# Tuning a minibinder against a Silanimonas hydrolase

The starting design is a 67-residue minibinder that lays a helix and four strands against its target, an alpha/beta fold hydrolase from Silanimonas sp. Every structure and binding effect described here is computed, not measured.

Target: MTATGMRRVQRAVGRGWVQGMLCEAPAPRAALLVLPPFFHEWQRSYRLFALMADALAARGISVLRFDYRGTGESSGDDADFLPSRALDDAEAMLASLRECSPAPVTLVGVRAGTLLAERLAERHGLPWCAWQGVERGDEHWSELRERDAHERNNRNRFPFLGRHRALDPATLMGHRLHPEFALELGIFQRAAEPAWRIDRAERCGPADVALPETLPGWVGQIDLQGALPLAAIAALAEAIAARMPSRPEQAA

Starting binder: MTLKEMAEKVVDYLKKEYPKLNFKVYIHYNESGTTAHIYFYSKDGRLLIYVKLYDDGETSETIYDNL

Modelled complex:
């Protein structure tokens, strides 16, 4: 476990900026840009991917994670989050990662981030992988709306705050949407196969990485918030590292 | 109550609920001042709680460990 290689990275995009966190390996053989999932999936998996980044950096892989504009610590308000703008944000973070070292870059798209990773990979001729990838934006939008309807039964634990129970058609999972969000997401569809996948075993072929049964899935995803099994994270990091292109080293 | 006042009350409430954890707290406000992102770290730098707070009092909360 080391936090000595972690540093904040910020890059201007349009009139705003994108905030990332680089977990830097000392002499990296490879680098990974993580394109995060959307909304609650981003929030609930934040620590999982922080732990993954540490485990990968221990194995010589620098990892850049970031927040899209309008999310997390990046600039803007909720309505600045759009799939087309998120692709520009990922482009900016790719440039930042490449400036840090000459190591070859792989992209990983997580859930809806897969739709962006494919496009960015195509632009740059880069290898990319899908972490439980979303294949159709319109189907994912329907899933998000169904989840949002379910989550509106949650209660605020802070008694000094008012309850906000009114339906607001312009919100999803508490996020106040750009009016074009649903339309933009709905036109994204995966057109190409990733180089490999990180997924449940029944969805994996020989090149893919099967998720351990001890790591939770995305449905009922409260479990992503609990104690994460460090041994499973380490094993997963090892399997991912084995698939990544790296700077060649001659066998001794 | 302003967003800042609500965020301070959230911080005070969670500090009182978990007095032995000695949280290090970081708050990021969005540009329009309508949303606060509140991060609660252990003293060794582990993120323990994240709260997204809107200016109308709506929250979502993630707890990353058994506290």
């Amino acid at each position: 476990m080391t936090a000595t290689g972690m540093r904040r990275v910020q890059r201007a995009v349009g009139r705003g900026w994108v905030q990332g966190m680089l977990c830097e390996a000392p002499a990296p053989r490879a680098a990974l840009l993580v394109l995060p999932p959307f909304f609650h999936e981003w929030q609930r998996s934040y620590r999982l991917f922080a732990l993954m980044a540490d485990a990968l950096a221990a194995r010589g892989i620098s990892v850049l994670r970031f927040d899209y504009r309008g999310t997390g610590e990046s600039s803007g308000d909720d309505a600045d989050f759009l799939p087309s703008r998120a692709l520009d944000d990922a482009e900016a973070m790719l440039a930042s990662l490449r400036e840090c070292s000459p190591a070859p870059v792989t992209l990983v798209g997580v859930r809806a981030g897969t739709l962006l990773a494919e496009r960015l990979a195509e632009r740059h001729g880069l290898p990319w992988c899908a972490w439980q990838g979303v294949e159709r934006g319109d189907e994912h939008w329907s899933e998000l709306r169904e989840r949002d309807a379910h989550e509106r039964n949650n209660r605020n634990r802070f008694p000094f705050l008012g309850r906000h129970r009114a339906l607001d058609p312009a919100t999803l999972m508490g996020h106040r949407l750009h009016p074009e969000f649903a339309l933009e997401l709905g036109i994204f569809q995966r057109a190409a196969e990733p180089a490999w996948r990180i997924d449940r075993a029944e969805r994996c072929g020989p090149a893919d990485v099967a998720l351990p049964e001890t790591l939770p899935g995305w449905v009922g995803q409260i479990d992503l918030q609990g104690a994460l099994p460090l041994a499973a994270i380490a094993a997963l990091a090892e399997a991912i590292a084995a698939r990544m292109p790296s700077r060649p080293e001659q066998a001794a | 109550m302003t967003l800042k006042e609500m965020a301070e009350k959230v911080v005070d409430y969670l500090k009182k609920e978990y007095p032995k954890l000695n949280f290090k707290v970081y708050i990021h406000y969005n540009e329009s001042g309508t949303t606060a992102h509140i991060y609660f770290y252990s003293k060794d730098g582990r993120l323990l709680i994240y709260v997204k707070l809107y200016d109308d009092g709506e929250t979502s909360e993630t707890i990353y460990d058994n506290l």

The binder's helix rests on the target loop F158–L161. Its first strands and their connecting loop meet target E73, G76 and D77, while its last strand and tail reach target Q43 and R47. Below, residues belong to the binder unless marked as the target's, and each variant is compared with the template, the best design so far.

## 1. D55->T

Loop residue D55 forms a salt bridge with target R176. What happens with an uncharged threonine?

Prediction: Modelled affinity hardly moves, and the template stays. T55 makes no lasting contact, but E58 now pairs with target R176, which may compensate.

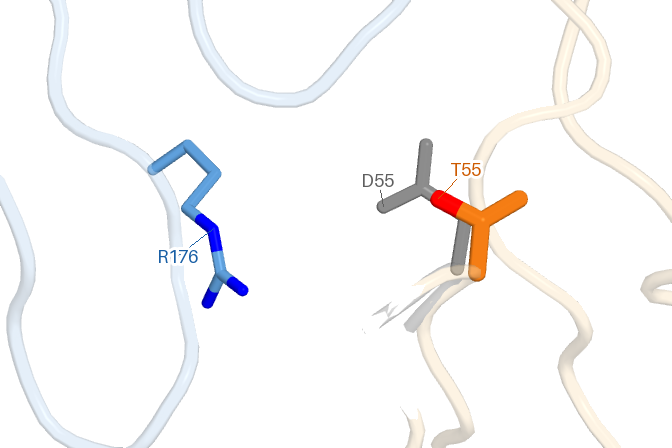
D55->T beside target R176, with the old side chain gray, the new one orange and target residues blue. These views use one predicted model apiece and draw its polar contacts as dashes; some don't hold up in repeat predictions, and the text doesn't count them.

## 2. E58->D

E58, on the fourth strand, only grazes target N156 and G174. Does a shorter acid matter?

Prediction: The replacement is predicted to be tolerated but is not kept. D58 brushes target R163, R165 and R176, so neither acid seems firmly engaged in these models.

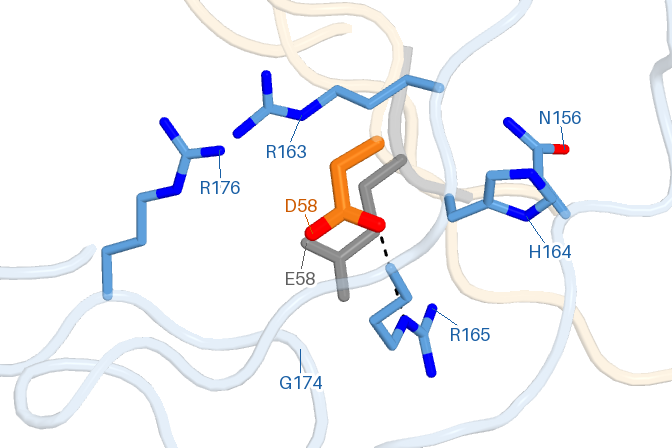
E58->D among target N156, R163, R165, G174 and R176.

## 3. K24->R

K24, on the first strand, has no regular partner on the target. What does arginine change?

Prediction: Computed binding is about the same, so K24 remains. Arginine preserves the charge and likewise finds no partner.

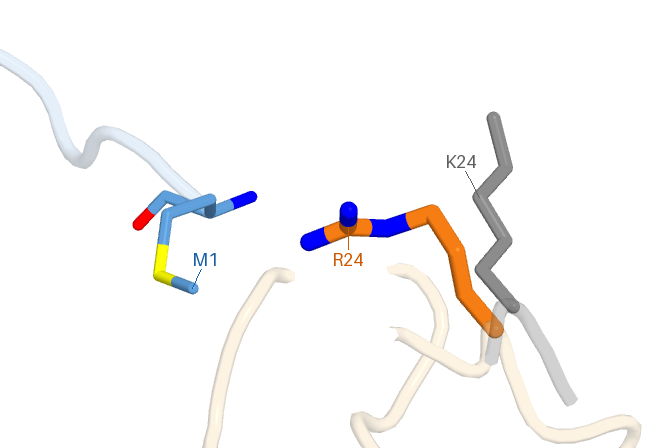
K24->R with target M1.

## 4. S60->D and D65->E

S60, on the fourth strand, hydrogen-bonds to target Q43, and D65, in the tail, pairs with target R47. How do an added acid and a longer one fare together?

Prediction: The modelled interaction gets stronger, and both replacements enter the template. D60 forms a salt bridge with target R44 and a backbone hydrogen bond to target Q43. E65 keeps the bridge to target R47 and also lies against it. Acids plausibly suit this arginine-bearing helix, though this variant alone cannot divide the credit.

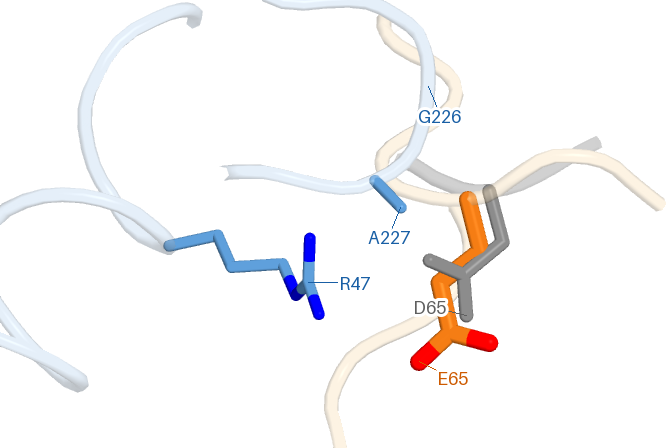
D65->E near target R47, G226 and A227.

## 5. L47->A and N66->D

Loop residue L47 lightly contacts target Y46 and R47, while N66 skims target G226 and A227. What follows from trimming one and charging the other?

Prediction: This is a poorer predicted binder and is set aside. Neither new residue holds a contact, and hydrogen bonds from S32 to target D77 and Y54 to target H175 disappear. Either replacement could be responsible.

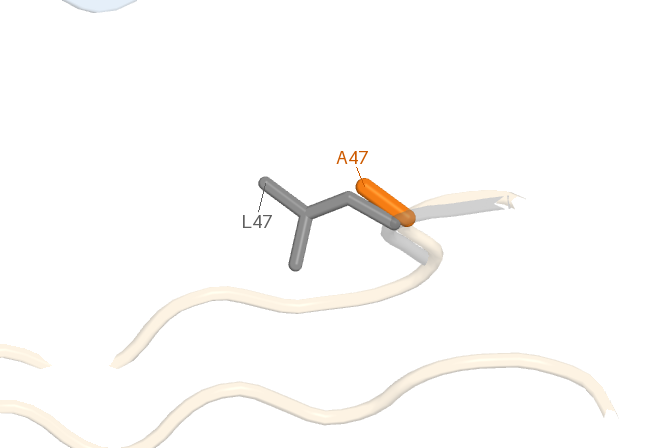
L47->A, with the old binder laid onto the new pose and no target residue close enough to draw.

## 6. Y54->E

Y54, on the third strand, rests on target G174 and H175 and hydrogen-bonds to the latter's backbone. What if an acid replaces the ring?

Prediction: Expected affinity is little changed, and the template keeps Y54. E54 loses those contacts and sits near the like-charged target D78, but new contacts between E58 and target H164 may offset the cost.

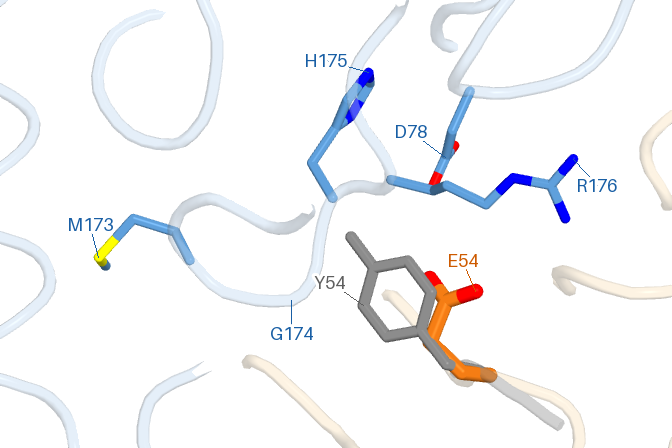
Y54->E with target D78 and M173–R176.

## 7. H37->N

H37, on the second strand, makes only glancing contact with target G72. How does a smaller polar side chain do?

Prediction: Predicted affinity is higher, and N37 joins the template. It has no persistent target contact in this model, so the contacts do not explain the gain.

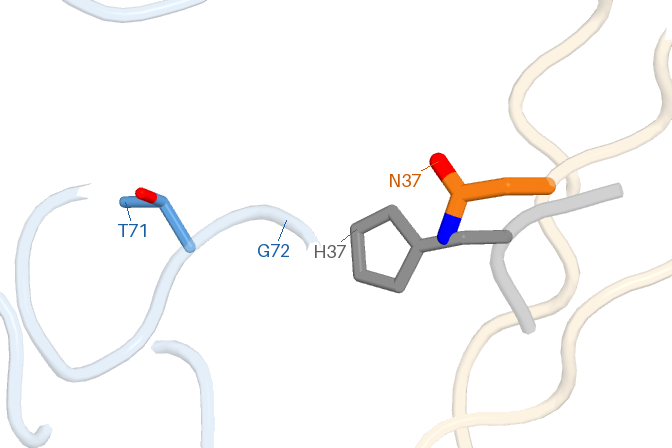
H37->N beside target T71 and G72.

## 8. K52->P

K52, on the third strand, just reaches target Q43. What does proline do here?

Prediction: It is predicted to be severely damaging and is dropped. The binder can no longer be placed reliably on the target. Proline lacks a backbone amide hydrogen and restricts backbone angles, so it may disrupt the sheet.

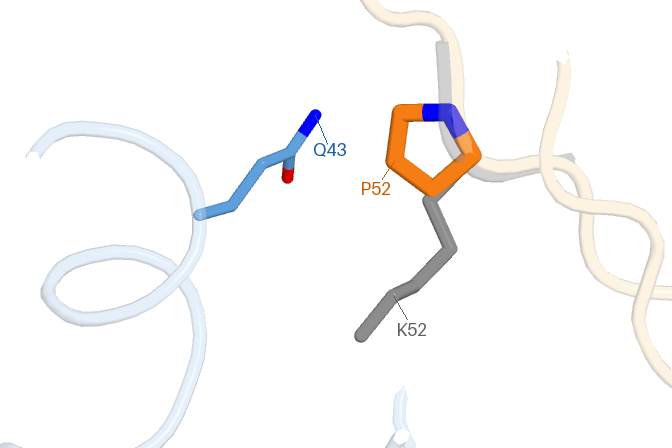
K52->P near target Q43, with the variant laid onto the template's pose.

## 9. Y64->L

Y64, in the tail, lies against target R47 and hydrogen-bonds to the backbone of target Q43. How does leucine compare?

Prediction: The modelled interaction gets much weaker, so Y64 stays. L64 still touches target R47 but has no hydroxyl to offer, and the backbone bonds from Y50 and D60 to target Q43 also vanish. Tyrosine probably helps hold this network together.

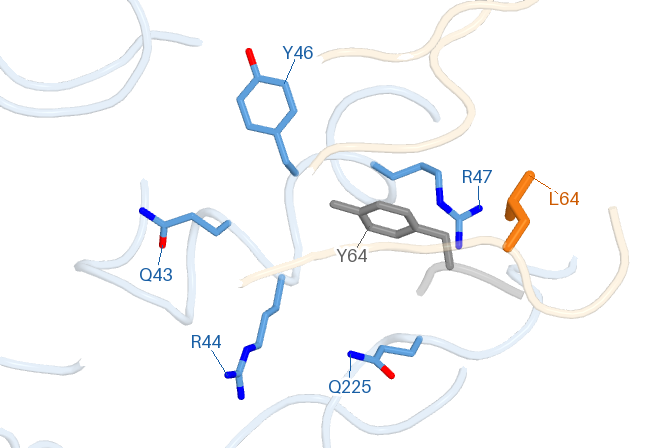
Y64->L among target Q43, R44, Y46, R47 and Q225.

## 10. E31->H and D55->G

In the current template, loop residue E31 has no settled contact, while D55 pairs with target R176. What comes of replacing both acids?

Prediction: The pair is expected to hurt badly, and neither is kept. No trustworthy binding pose emerges. Since threonine is tolerated at position 55, the lost salt bridge alone seems an unlikely cause. Glycine's flexibility, the histidine or both may be responsible.

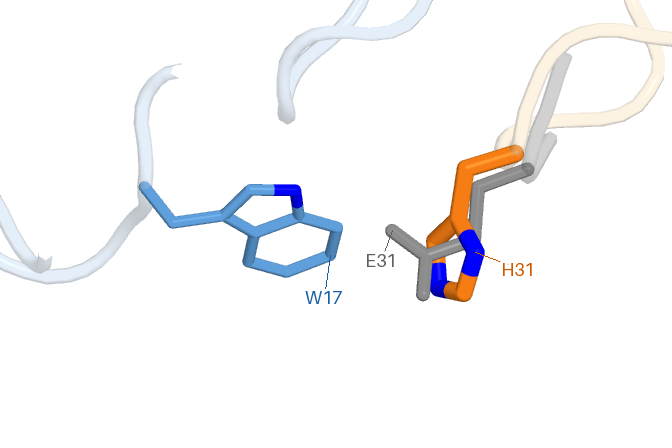
E31->H near target W17, with the variant laid onto the template's pose.

## 11. D60->S

D60 pairs with target R44 and bonds through its backbone to target Q43. What happens if serine returns while E65 remains?

Prediction: Predicted affinity is far lower, and D60 is retained. S60 hydrogen-bonds to target Q43, but the salt bridge goes, as does Y50's backbone bond to that glutamine. This reversal isolates position 60 and suggests that its negative charge matters.

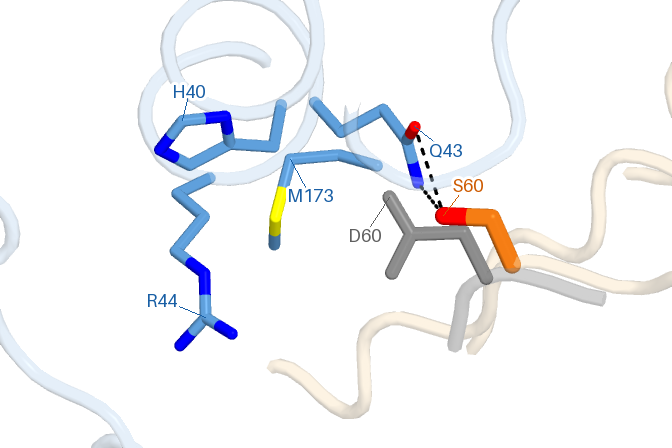
D60->S with target H40, Q43, R44 and M173.

## 12. E31->D

E31 still lacks a steady partner on the target. Does shortening it by one carbon make a difference?

Prediction: The replacement is predicted to be advantageous and is carried forward. D31 nestles against target G76, hydrogen-bonds to that glycine's backbone through both side chain and backbone, and adds a backbone bond to target D77. The shorter acid apparently lets the two loops fit closely.

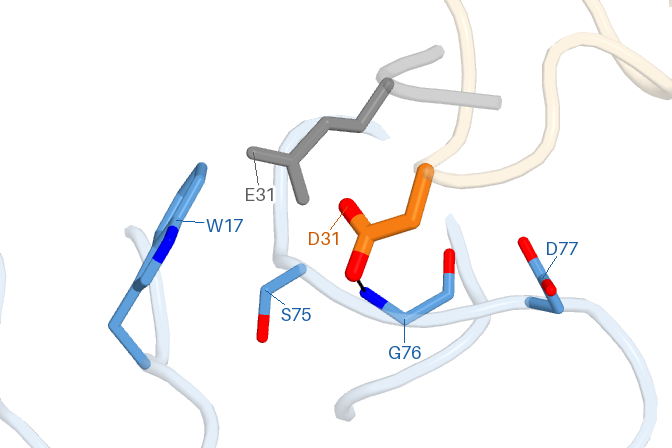
E31->D beside target W17, S75, G76 and D77.

## 13. K52->F

K52 now rests against target Q43. How does an aromatic ring fare on this strand?

Prediction: The variant is a much poorer predicted binder, so lysine stays. F52 scarcely reaches target Q43, and bonds from D31 to target G76, T35 to target D78 and D56 to target R176 are lost. Phenylalanine normally suits strands, so this polar site may need lysine's flexibility or charge, both of which proline also lacks.

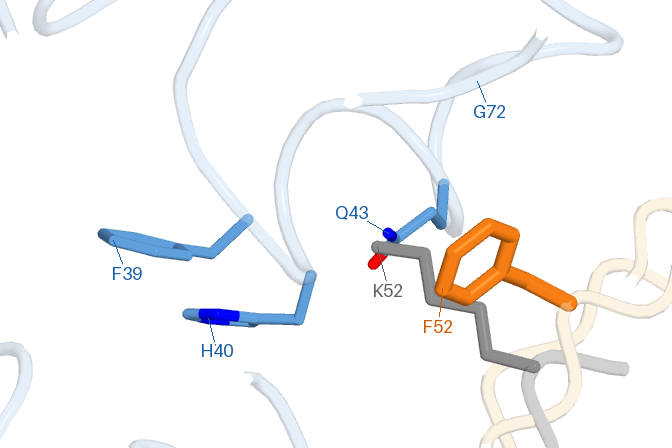
K52->F among target F39, H40, Q43 and G72.

## 14. H28->K

H28, on the first strand, leans on target E73 and hydrogen-bonds to the backbone of target S74. What does a positive charge do beside that glutamate?

Prediction: The modelled interaction gets weaker, and H28 is kept. K28 touches target E73 without forming a salt bridge. The bond to target S74 is lost, as is N30's to target D77, suggesting that histidine's geometry counts for more than added charge.

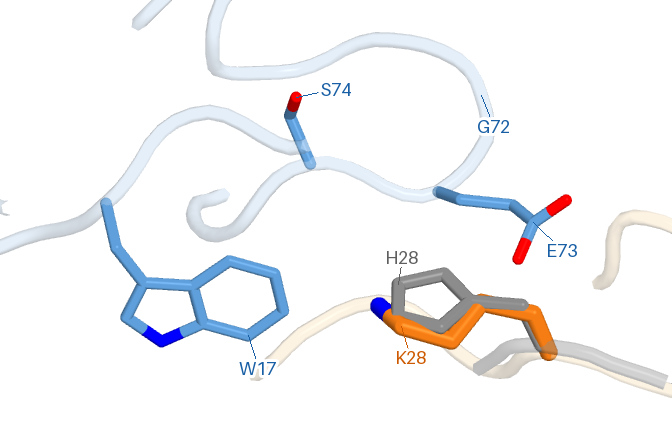
H28->K with target W17, G72, E73 and S74.

## 15. T59->G

T59, on the fourth strand, sits against target F158. What if its side chain is removed?

Prediction: Computed affinity is much lower, and the replacement is discarded. G59 loses that contact, and several distant hydrogen bonds go, although K52 gains contacts with target D78 and H175. Glycine may both leave a gap and loosen the strand.

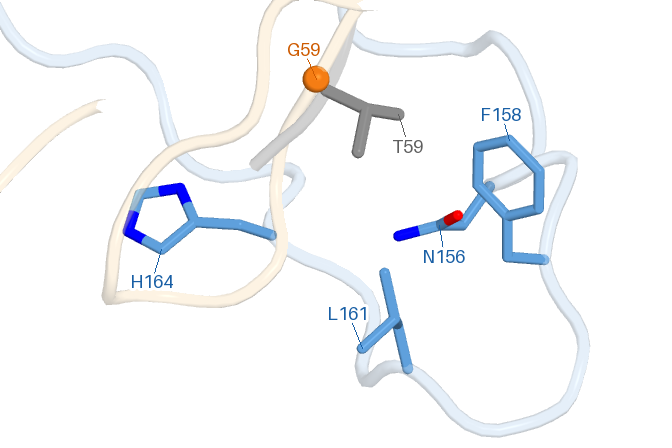
T59->G near target N156, F158, L161 and H164.

## 16. R46->E

Loop residue R46 lies against target R47, bringing two positive charges together. What does reversing the binder's charge do?

Prediction: Modelled binding is essentially unchanged, and the template stands. E46 does form a salt bridge with target R47, but the lost packing or competition from water may cancel the benefit.

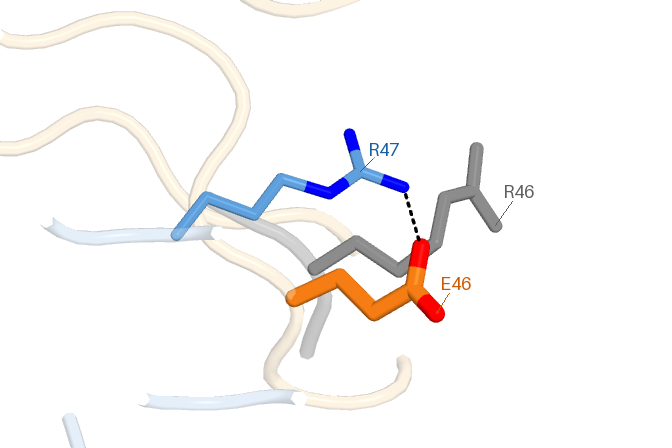
R46->E beside target R47.

## The final design and what this target favors

The best design is variant 12, which carries E31->D, H37->N, S60->D and D65->E. It is a far better predicted binder than the start, with a confidently modelled interface.

Final binder: MTLKEMAEKVVDYLKKEYPKLNFKVYIHYNDSGTTANIYFYSKDGRLLIYVKLYDDGETDETIYENL

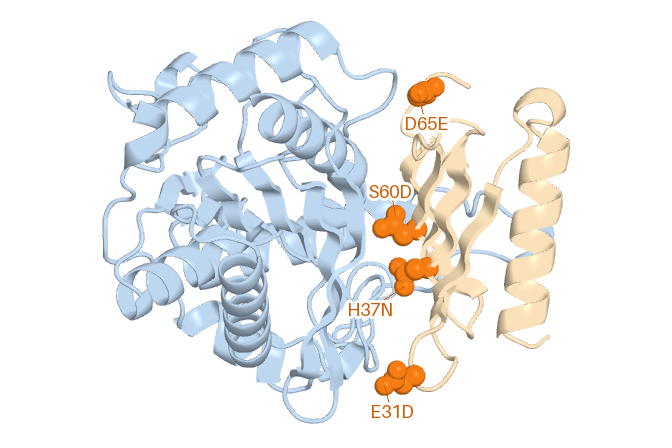
The final complex, with the target pale blue, the binder pale orange and side chains that differ from the start as orange spheres.

Along the target's Q43–R47 stretch, the predictions favor aspartate at binder position 60, a hydrogen-bonding tyrosine at 64 and lysine at 52. E65 fits there too, though its own contribution is never isolated. Along the target's G72–D77 loop, they favor compact polar side chains: H28, D31 and N37, which bonds to the backbone of target G72 in the final model.

Against target F158, they favor keeping T59. V10, Y13, L14 and V51 also surround that ring, although no variant tests them. Positions 24, 46, 54, 55 and 58 each accept the single replacement tried, so making or breaking one salt bridge need not shift predicted affinity.

The predictions argue against proline or phenylalanine at 52, glycine at 59, serine at 60, leucine at 64 and lysine at 28. They also disfavor L47->A combined with N66->D, and E31->H combined with D55->G.